Researcher: How does a nanobody grip a surface that mixes greasy side chains with exposed backbone and acidic residues? The site lies on the Activator of Hsp90 ATPase homologue 1/2-like C-terminal domain-containing protein from Hymenobacteraceae.

Target sequence: MASYQDFVISQEINAPVEKVWHAWTQAENLKQWWSPAGFDLQVKEFNPTPNGTFLYGMSAEGMPTMWGKCTYQKVEAPNRLEYIDAFTDEEGNLQAAPFSEAWPVEMYNVVTLQEQNGKTLLTLTGKPINATPQEEQTYFEGHAAMHQSYSGIFNQLEEFLK

Starting nanobody: QVQLVESGGGLVQPRGSLRLSCAASGFTIESYRISWYRQAPGKEREMVSTIRKRGGGTNYSDSVKGRFTISRDNAKNTVYLHMNSLKPEDTAVYYCNAFGPFFYPWGQGTQVTVSS

Folding the sequences together gives this model.
């Protein structure tokens, strides 16, 4: 029986914590950086408060729209977001991830922001929840791919904040 | 590095055959849904065929059904597109992708040209 470590990525963002916080907590800002390179983000709902919902669609040429929903658990400005990120249909109903039926549908993510010397250390951790053993294993084996993707997204965040 | 790399394209006569390869590195391909797409000049990219995770089955667009076969070799970490009875209309750059945030942007693809 295997016990899997959580996903972790940290990246220093050359901006003060309040700017980074606003980039995460305003829909107009998320549209500029939140999605992977080459995807456009549309926002159907955005309420970054406890129990609030962020319902989004990611689209790219030649691909169907990938829908997802964040349900916020903690929003502690300017340092901490906790949310359940899930794959959904356009209406927010849970569905399997479009790239793998063995991928967990729901992930618990924690974002922390710590300012030092005018810059912000951003740390994201993630883990599957309500997941089968196969989904837990697939998520763990996917850590390198997730790290590569999130690193690119956080580079977009830094570029946006310049 | 996590990536999918296409290869195996070339020039072929009508009614000929080709096998395209989609080789994965940095992840285990058998757990993922892998699709072949193609883009002809001046047209939008379109889905050709999909293979689901191990045991999940395959799907084909109407334009290629009965002529193309998608398969996976897990030991080689590779998905193949076997193309038979090729037509000039199959001329395109072919791409493979796992549709998802990890595998975008598109790779360089592999050119298939069916002589007229």
């Amino acid at each position: 029986m295997a016990s899997y470590q959580d996903f972790v990525i940290s990246q220093e963002i050359n901006a003060p914590v309040e700017k980074v916080w606003h980039a995460w907590t305003q829909a107009e800002n998320l549209k500029q950086w939140w999605s992977p390179a080459g995807f456009d983000l549309q926002v159907k709902e955005f309420n970054p408060t406890p129990n609030g919902t962020f319902l989004y669609g990611m689209s790219a040429e030649g691909m169907p729209t990938m829908w997802g929903k964040c349900t916020y658990q903690k929003v502690e400005a300017p340092n901490r977001l906790e949310y359940i990120d899930a794959f959904t249909d356009e209406e927010g109903n849970l569905q399997a991830a479009p790239f793998s039926e063995a991928w967990p549908v729901e992930m618990y993510n924690v974002v922390t922001l710590q300012e030092q010397n005018g810059k912000t250390l951003l740390t994201l951790t993630g883990k599957p929840i309500n997941a089968t053993p196969q989904e837990e294993q697939t998520y763990f084996e996917g850590h390198a791919a997730m790290h590569q993707s999130y690193s690119g997204i956080f580079n977009q965040l830094e570029e946006f904040l310049k | 590095q996590v990536q999918l790399v296409e290869s195996g394209g070339g020039l072929v006569q009508p009614r000929g055959s080709l096998r395209l390869s989609c080789a994965a590195s940095g992840f285990t391909i058998e757990s993922y849904r892998i699709s072949w797409y193609r883009q002809a000049p001046g047209k939008e990219r379109e889905m050709v065929s999909t293979i689901r995770k191990r045991g999940g089955g395959t799907n084909y667009s109407d334009s290629v059904k009965g002529r193309f076969t998608i398969s996976r070799d897990n030991a080689k970490n590779t998905v193949y597109l076997h193309m038979n009875s090729l037509k000039p209309e199959d001329t395109a750059v072919y791409y493979c992708n796992a549709f998802g945030p990890f595998f975008y942007p598109w790779g360089q693809g592999t050119q298939v040209t069916v002589s007229s």

Modeller: All structures and binding effects here are computed, not measured. Numbering runs sequentially along each chain, without an antibody scheme. The binder's CDR1 lies against the target loop around F99, CDR2 meets target E101, and CDR3 spreads between target M63 and the helix carrying A145. Each round makes replacements in the parent, the best binder so far.

Researcher: Is K53Y+R54S+G100L+F102L expected to increase affinity?

Modeller: No, a decrease is expected. In the parent, binder K53 rests on target E101 and A102, while binder F102 packs against target F99, W103, A145 and M146. Leucine offers less surface there, and G100L adds bulk nearby. The variant has no reliable pose, so the cause stays open.

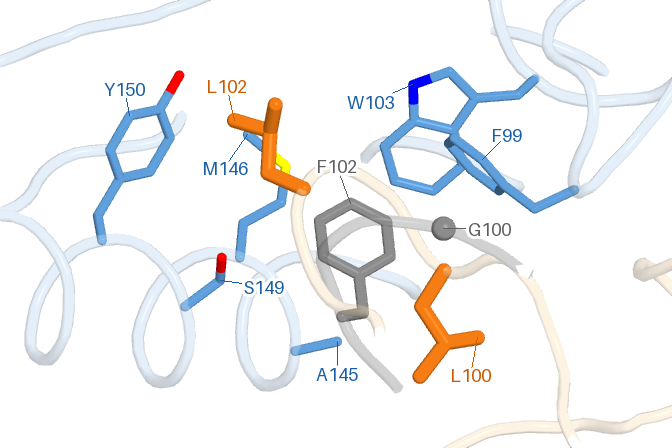
F102L and G100L laid onto the parent's pose near target F99, W103 and M146, with old side chains gray, new ones orange and target residues blue. These views use one predicted model apiece and draw its polar contacts as dashes; some don't hold up in repeat predictions, and the text doesn't count them.

Researcher: Should R52K+A98W+G100Y keep, gain or lose binding?

Modeller: It is predicted to lose binding. Binder R52 forms a salt bridge with target E101 in the parent, while binder A98 and G100 only graze target F99. Large rings might crowd CDR3, but the variant cannot be placed confidently enough to tell.

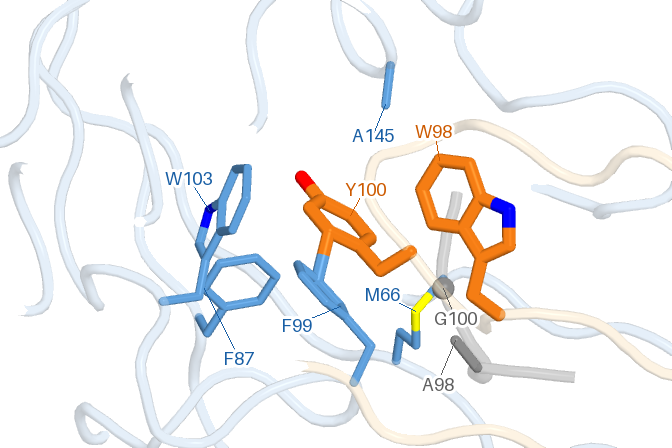
G100Y and A98W near target M66, F87, F99 and W103.

Researcher: Is S31K+R52K predicted to strengthen or weaken binding?

Modeller: It is predicted to strengthen it. Binder K31 in CDR1 keeps serine's backbone hydrogen bond to target S100, and its longer, charged side chain adds a hydrogen bond to target T138 and a salt bridge with E141. Binder K52 gives up the salt bridge to target E101. The new contacts plausibly outweigh that loss, though neither replacement is tested alone. This becomes the parent.

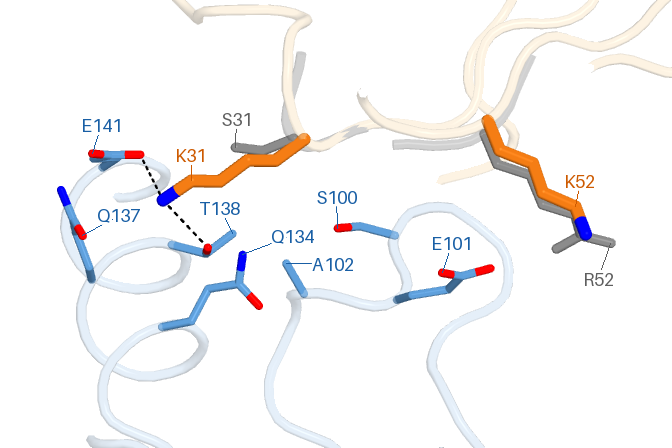
S31K and R52K with target S100, E101, T138 and E141.

Researcher: Does K52R+F102L make a better predicted binder than this parent?

Modeller: No, a poorer one. Binder R52 recovers its salt bridge with target E101, and binder L102 touches the same residues as phenylalanine. However, binder P105 comes away from target F39, A60 and M63, which may cost more than the salt bridge returns.

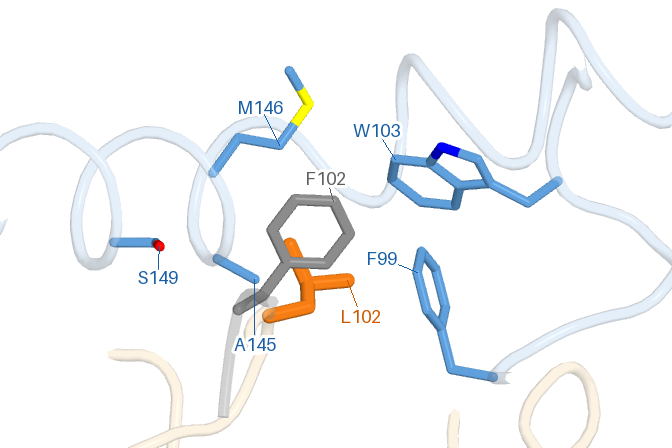
F102L among target F99, W103, A145 and M146.

Researcher: Tell me what F99M+P101F+F102L does to predicted affinity.

Modeller: It raises it. CDR3 redistributes its contacts. Binder F101 takes over packing on target F99, W103 and A145, giving up proline's backbone hydrogen bond to S149, while binder L102 withdraws. Binder M99 leaves target M63, keeps P64 and reaches P98 and F99, and binder F103 gains target P36 and S149. The hydrophobic patch thus still receives a ring, from a different position. All three replacements carry forward.

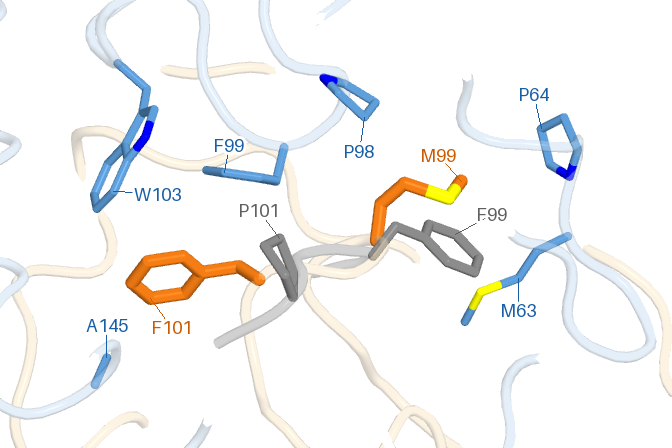
P101F and F99M near target P64, F99 and W103, with the old binder laid onto the new pose.

Researcher: Would ordering K31T+F101S+Y104F give me a better binder?

Modeller: No, a worse one by prediction. Binder T31 keeps the backbone bond to target S100 but loses T138 and E141. Binder S101 abandons the patch at target F99 and W103, and position 104 makes little contact with either ring. Losing the salt bridge or the aromatic packing could each explain it.

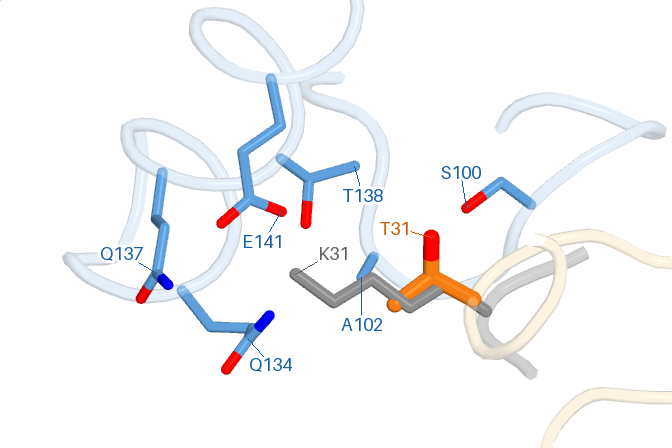
K31T with target S100, T138 and E141.

Researcher: Is an increase in affinity expected from N97S+F101Y+F103W?

Modeller: No, a decrease. Binder Y101 reaches further, packing on target F87, M107 and M146 and hydrogen bonding to Y150. But the pose shifts, binder S97 loses target M63, binder W103 only brushes the helix, and framework V2 lets go of target A144, A145 and Q148. A richer fit at one position seems not to repay losses around it.

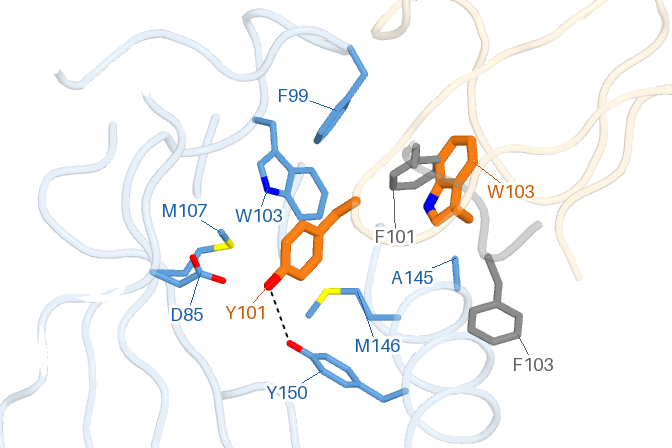
F101Y and F103W near target F99, W103, M146 and Y150.

Researcher: Is R33D+A98L likely to keep, gain or lose binding?

Modeller: It is likely to lose a great deal. In the parent, binder R33 pairs backbone to backbone with target F99 and packs against it. Aspartate is shorter and brings negative charge toward an acidic loop, while leucine enlarges binder position 98. Either might interfere, but no dependable pose emerges.

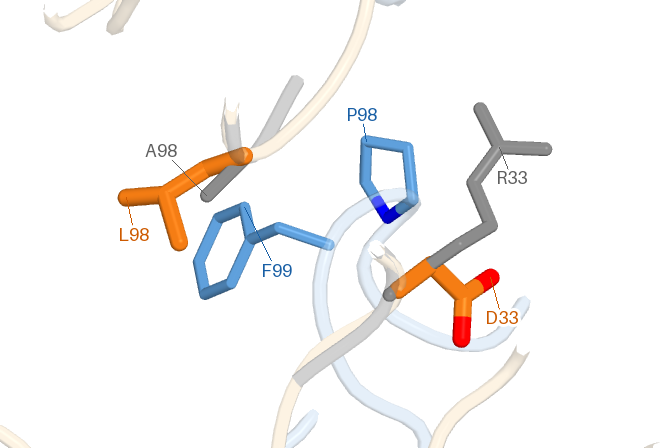
R33D and A98L laid onto the parent's pose beside target P98 and F99.

Researcher: Does A98I+F103N strengthen or weaken predicted binding?

Modeller: It weakens it. Binder I98 now packs on target F99, while binder R33 and M99 stop doing so, suggesting that it displaces its neighbours. Binder N103 hydrogen bonds to target S149 but loses phenylalanine's contact with A37, G152 and I153. Such bonds may gain little, since they replace bonds to water.

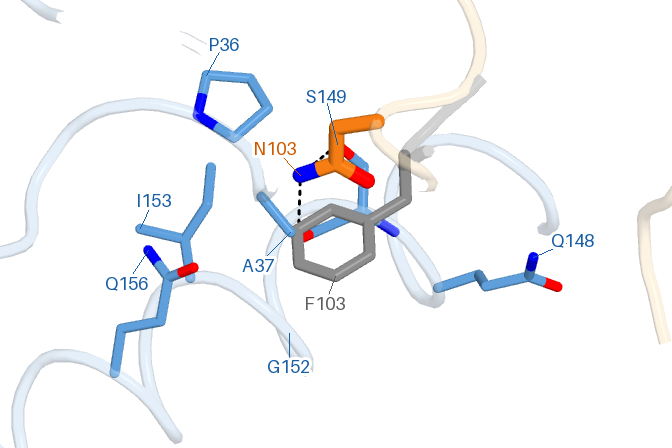
F103N near target P36, S149 and I153.

Researcher: Is the F101P+L102E+F103E version modelled as better than the parent?

Modeller: No, as far poorer. It removes the binder rings that cover target F99 and W103 on one side and P36 and I153 on the other. Burying glutamates on such nonpolar surfaces is usually costly, although there is no trustworthy pose to confirm that here.

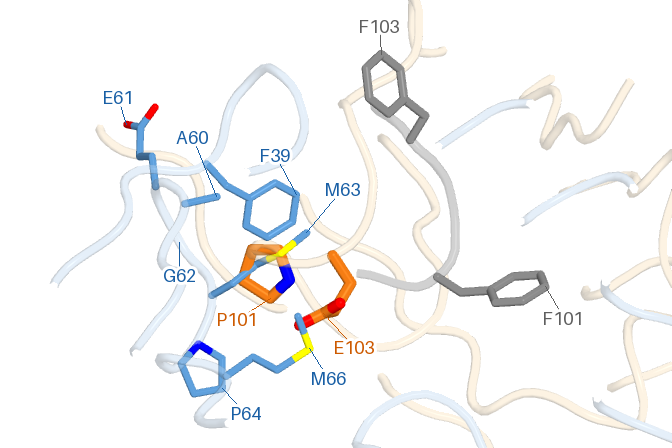
F103E and F101P laid onto the parent's pose, with target F39, M63 and M66.

Researcher: What does K31Y+Y32L+R33Y+G100M do to computed affinity?

Modeller: It lowers it sharply. Binder Y31 trades target T138 and E141 for Q134 and A102, and binder L32 loses tyrosine's packing on target F99, S100 and W103. Binder Y33 spreads along that loop and binder M100 reaches target M63 and M66, yet binder N97 and M99 lose contacts. The added packing apparently cannot replace what is surrendered.

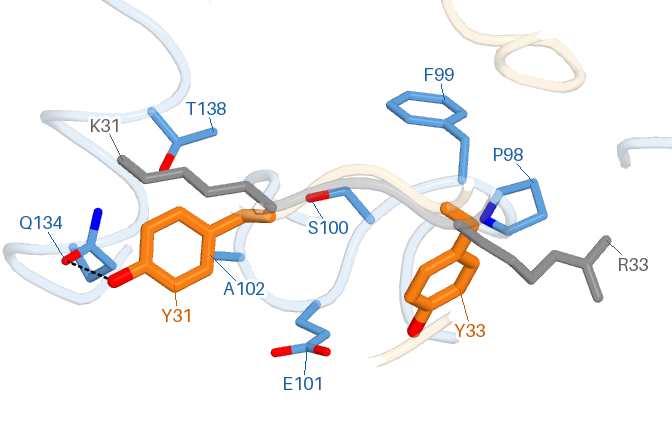
K31Y and R33Y along target F99, S100, E101 and Q134.

Researcher: Would N97I+F101Y+F103L be a better binder to order?

Modeller: No, it is predicted to be much worse. The parent uses these CDR3 positions to reach target M63, the F99 patch and P36, respectively. The replacements are largely hydrophobic, so greasiness alone seems insufficient. With the pose uncertain, I cannot single one out.

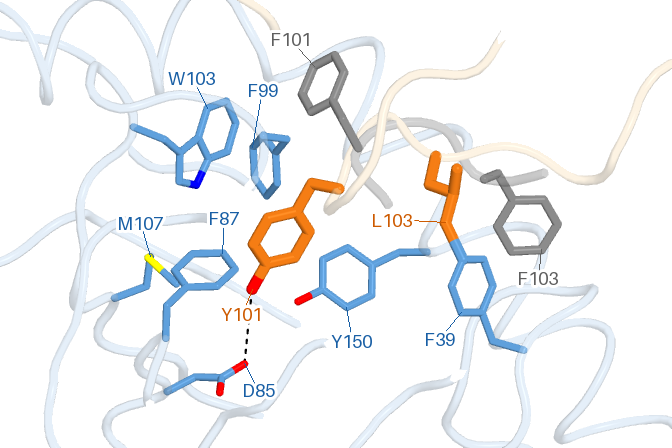
F101Y and F103L near target F39, F99, W103 and Y150.

Researcher: Is R33L+K53Y+F103Y expected to increase affinity?

Modeller: No, a large decrease is expected. Binder L33 preserves the backbone pairing with target F99, and binder Y53 extends from target E101 onto F99 and S100. However, the pose moves, binder Y103 only skims target P36 and S149, and binder N97, M99 and F101 each lose some packing. That displacement may be the cost.

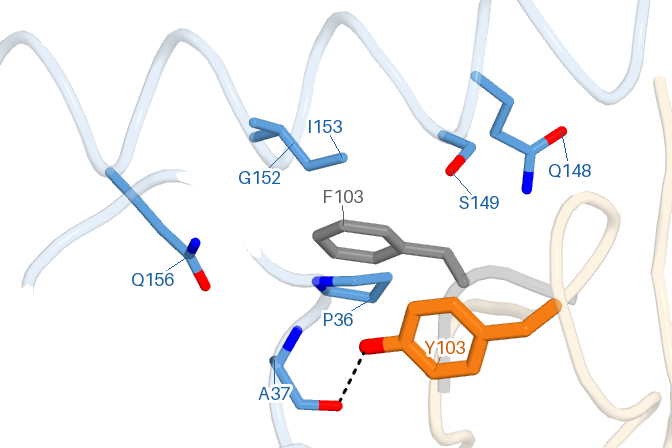
F103Y near target P36, S149 and I153.

Researcher: Should Y32G+K53A+L102I keep, gain or lose binding?

Modeller: A heavy loss is predicted. Glycine removes the binder ring lying on target F99, S100 and W103, and alanine shortens the side chain touching target E101. Binder L102 has little contact to lose. The missing tyrosine is a reasonable suspect, though the variant's placement is unresolved.

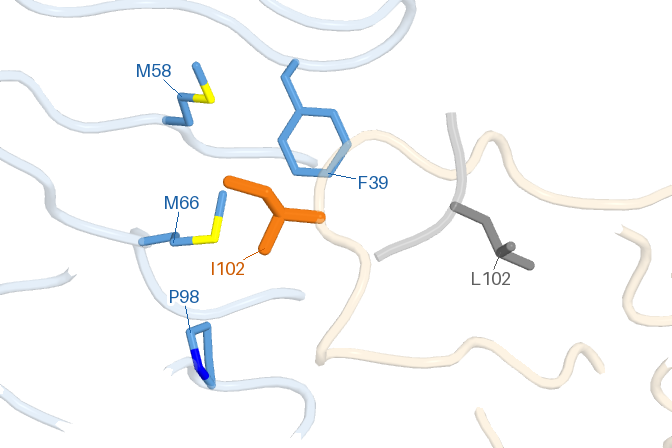
L102I laid onto the parent's pose, with target F39, M58, M66 and P98.

Researcher: Is G100A+F103Y+P105Q predicted to strengthen or weaken binding?

Modeller: To weaken it greatly. In the parent, binder P105 nestles against target G38, F39, A60 and M63, and binder F103 covers target P36. Replacing both a proline and a glycine could reshape CDR3, but that is an inference without a credible pose.

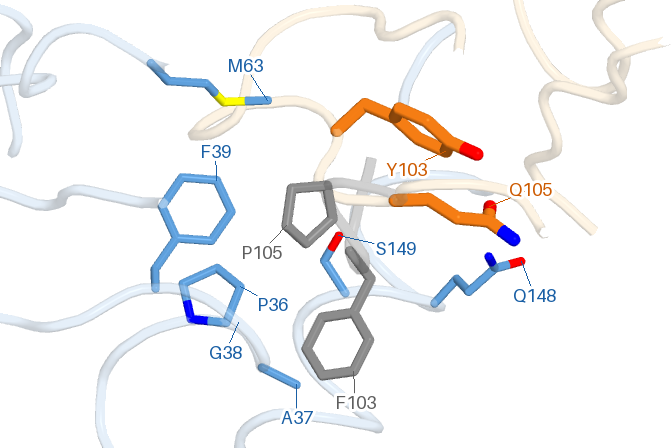
F103Y and P105Q laid onto the parent's pose near target P36, F39 and M63.

Researcher: Is I34M+K52R+K53N+F103L a better predicted binder than the parent?

Modeller: No, a poorer one. Binder R52 restores the salt bridge to target E101, N53 makes only glancing contact, and M34 stays off the target. Binder L103 turns from the helix toward target F39, M58 and M66, while binder V2, N97 and M99 lose packing. Again, regaining that salt bridge is not enough.

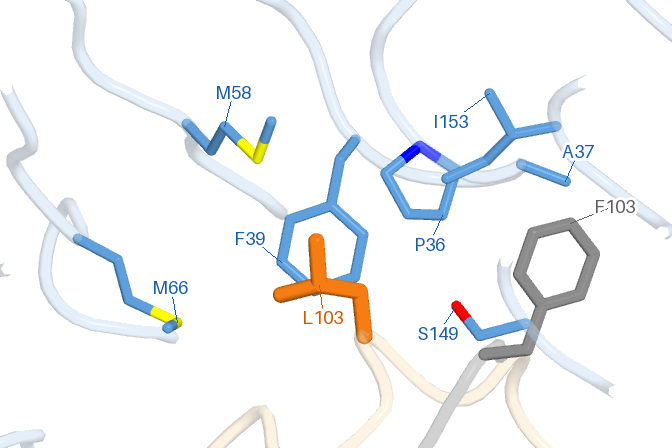
F103L among target P36, F39, M58 and M66.

Researcher: Tell me how Y32S+G100D+F103P affects predicted affinity.

Modeller: It lowers it substantially. The binder loses the rings that meet target F99 and P36, and gains a charge beside target F39 and F99. Proline also constrains the CDR3 backbone. All are plausible penalties, but no firm pose separates them.

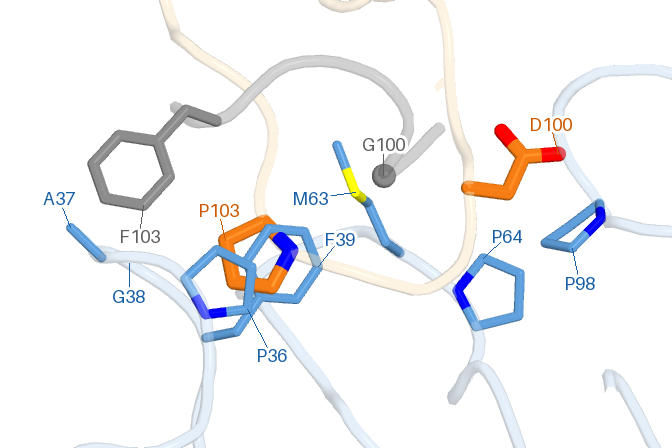
F103P and G100D laid onto the parent's pose near target P36, F39 and M63.

Researcher: Would ordering K52S+K53G+R54T+F103Y give me a better binder?

Modeller: Yes, by prediction. The shortened CDR2 side chains make no steady contact, so binder position 53 gives up target E101. Binder Y103 keeps target P36 and S149 but loses A37, G152 and I153, while binder K31 adds target A102. These contacts do not explain the gain well. F103Y also appears in much poorer variants, so it cannot take the credit alone. All four replacements are kept.

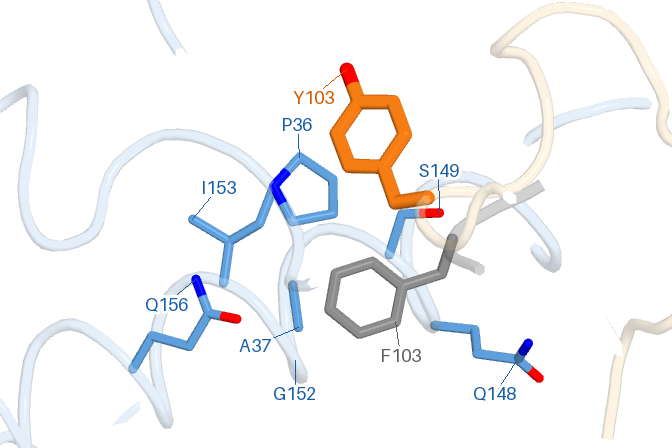
F103Y beside target P36, S149 and I153.

Researcher: Which design is best overall?

Modeller: That last one, predicted to bind far better than the start, with a confidently modelled interface. It carries S31K+R52S+K53G+R54T+F99M+P101F+F102L+F103Y.

Final sequence: QVQLVESGGGLVQPRGSLRLSCAASGFTIEKYRISWYRQAPGKEREMVSTISGTGGGTNYSDSVKGRFTISRDNAKNTVYLHMNSLKPEDTAVYYCNAMGFLYYPWGQGTQVTVSS

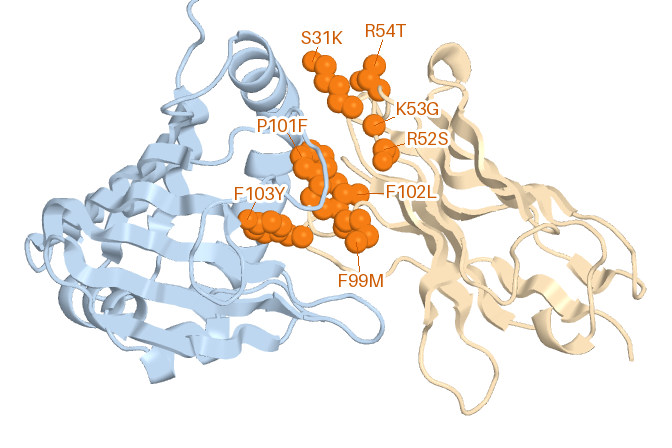
The final complex, with the target pale blue, the binder pale orange and side chains that differ from the start as orange spheres.

Researcher: What does this target want from a binder?

Modeller: The predictions favor surrounding target F99 with binder Y32, R33, M99 and F101, with the rings at 32 and 101 also covering target W103. They favor a long, positive side chain at binder 31 to reach target T138 and E141, and an aromatic at binder 103 against target P36 and S149. Binder N97, P105 and W106 hold target M63, while V2 rests on the helix. CDR2 can be small, and a salt bridge to target E101 appears dispensable.

The predictions disfavor enlarging binder A98 or G100, placing acids at 33 or in CDR3, and stripping the rings at 32, 101 or 103. Because every round combines replacements, these preferences are firmer for the combinations than for any single position.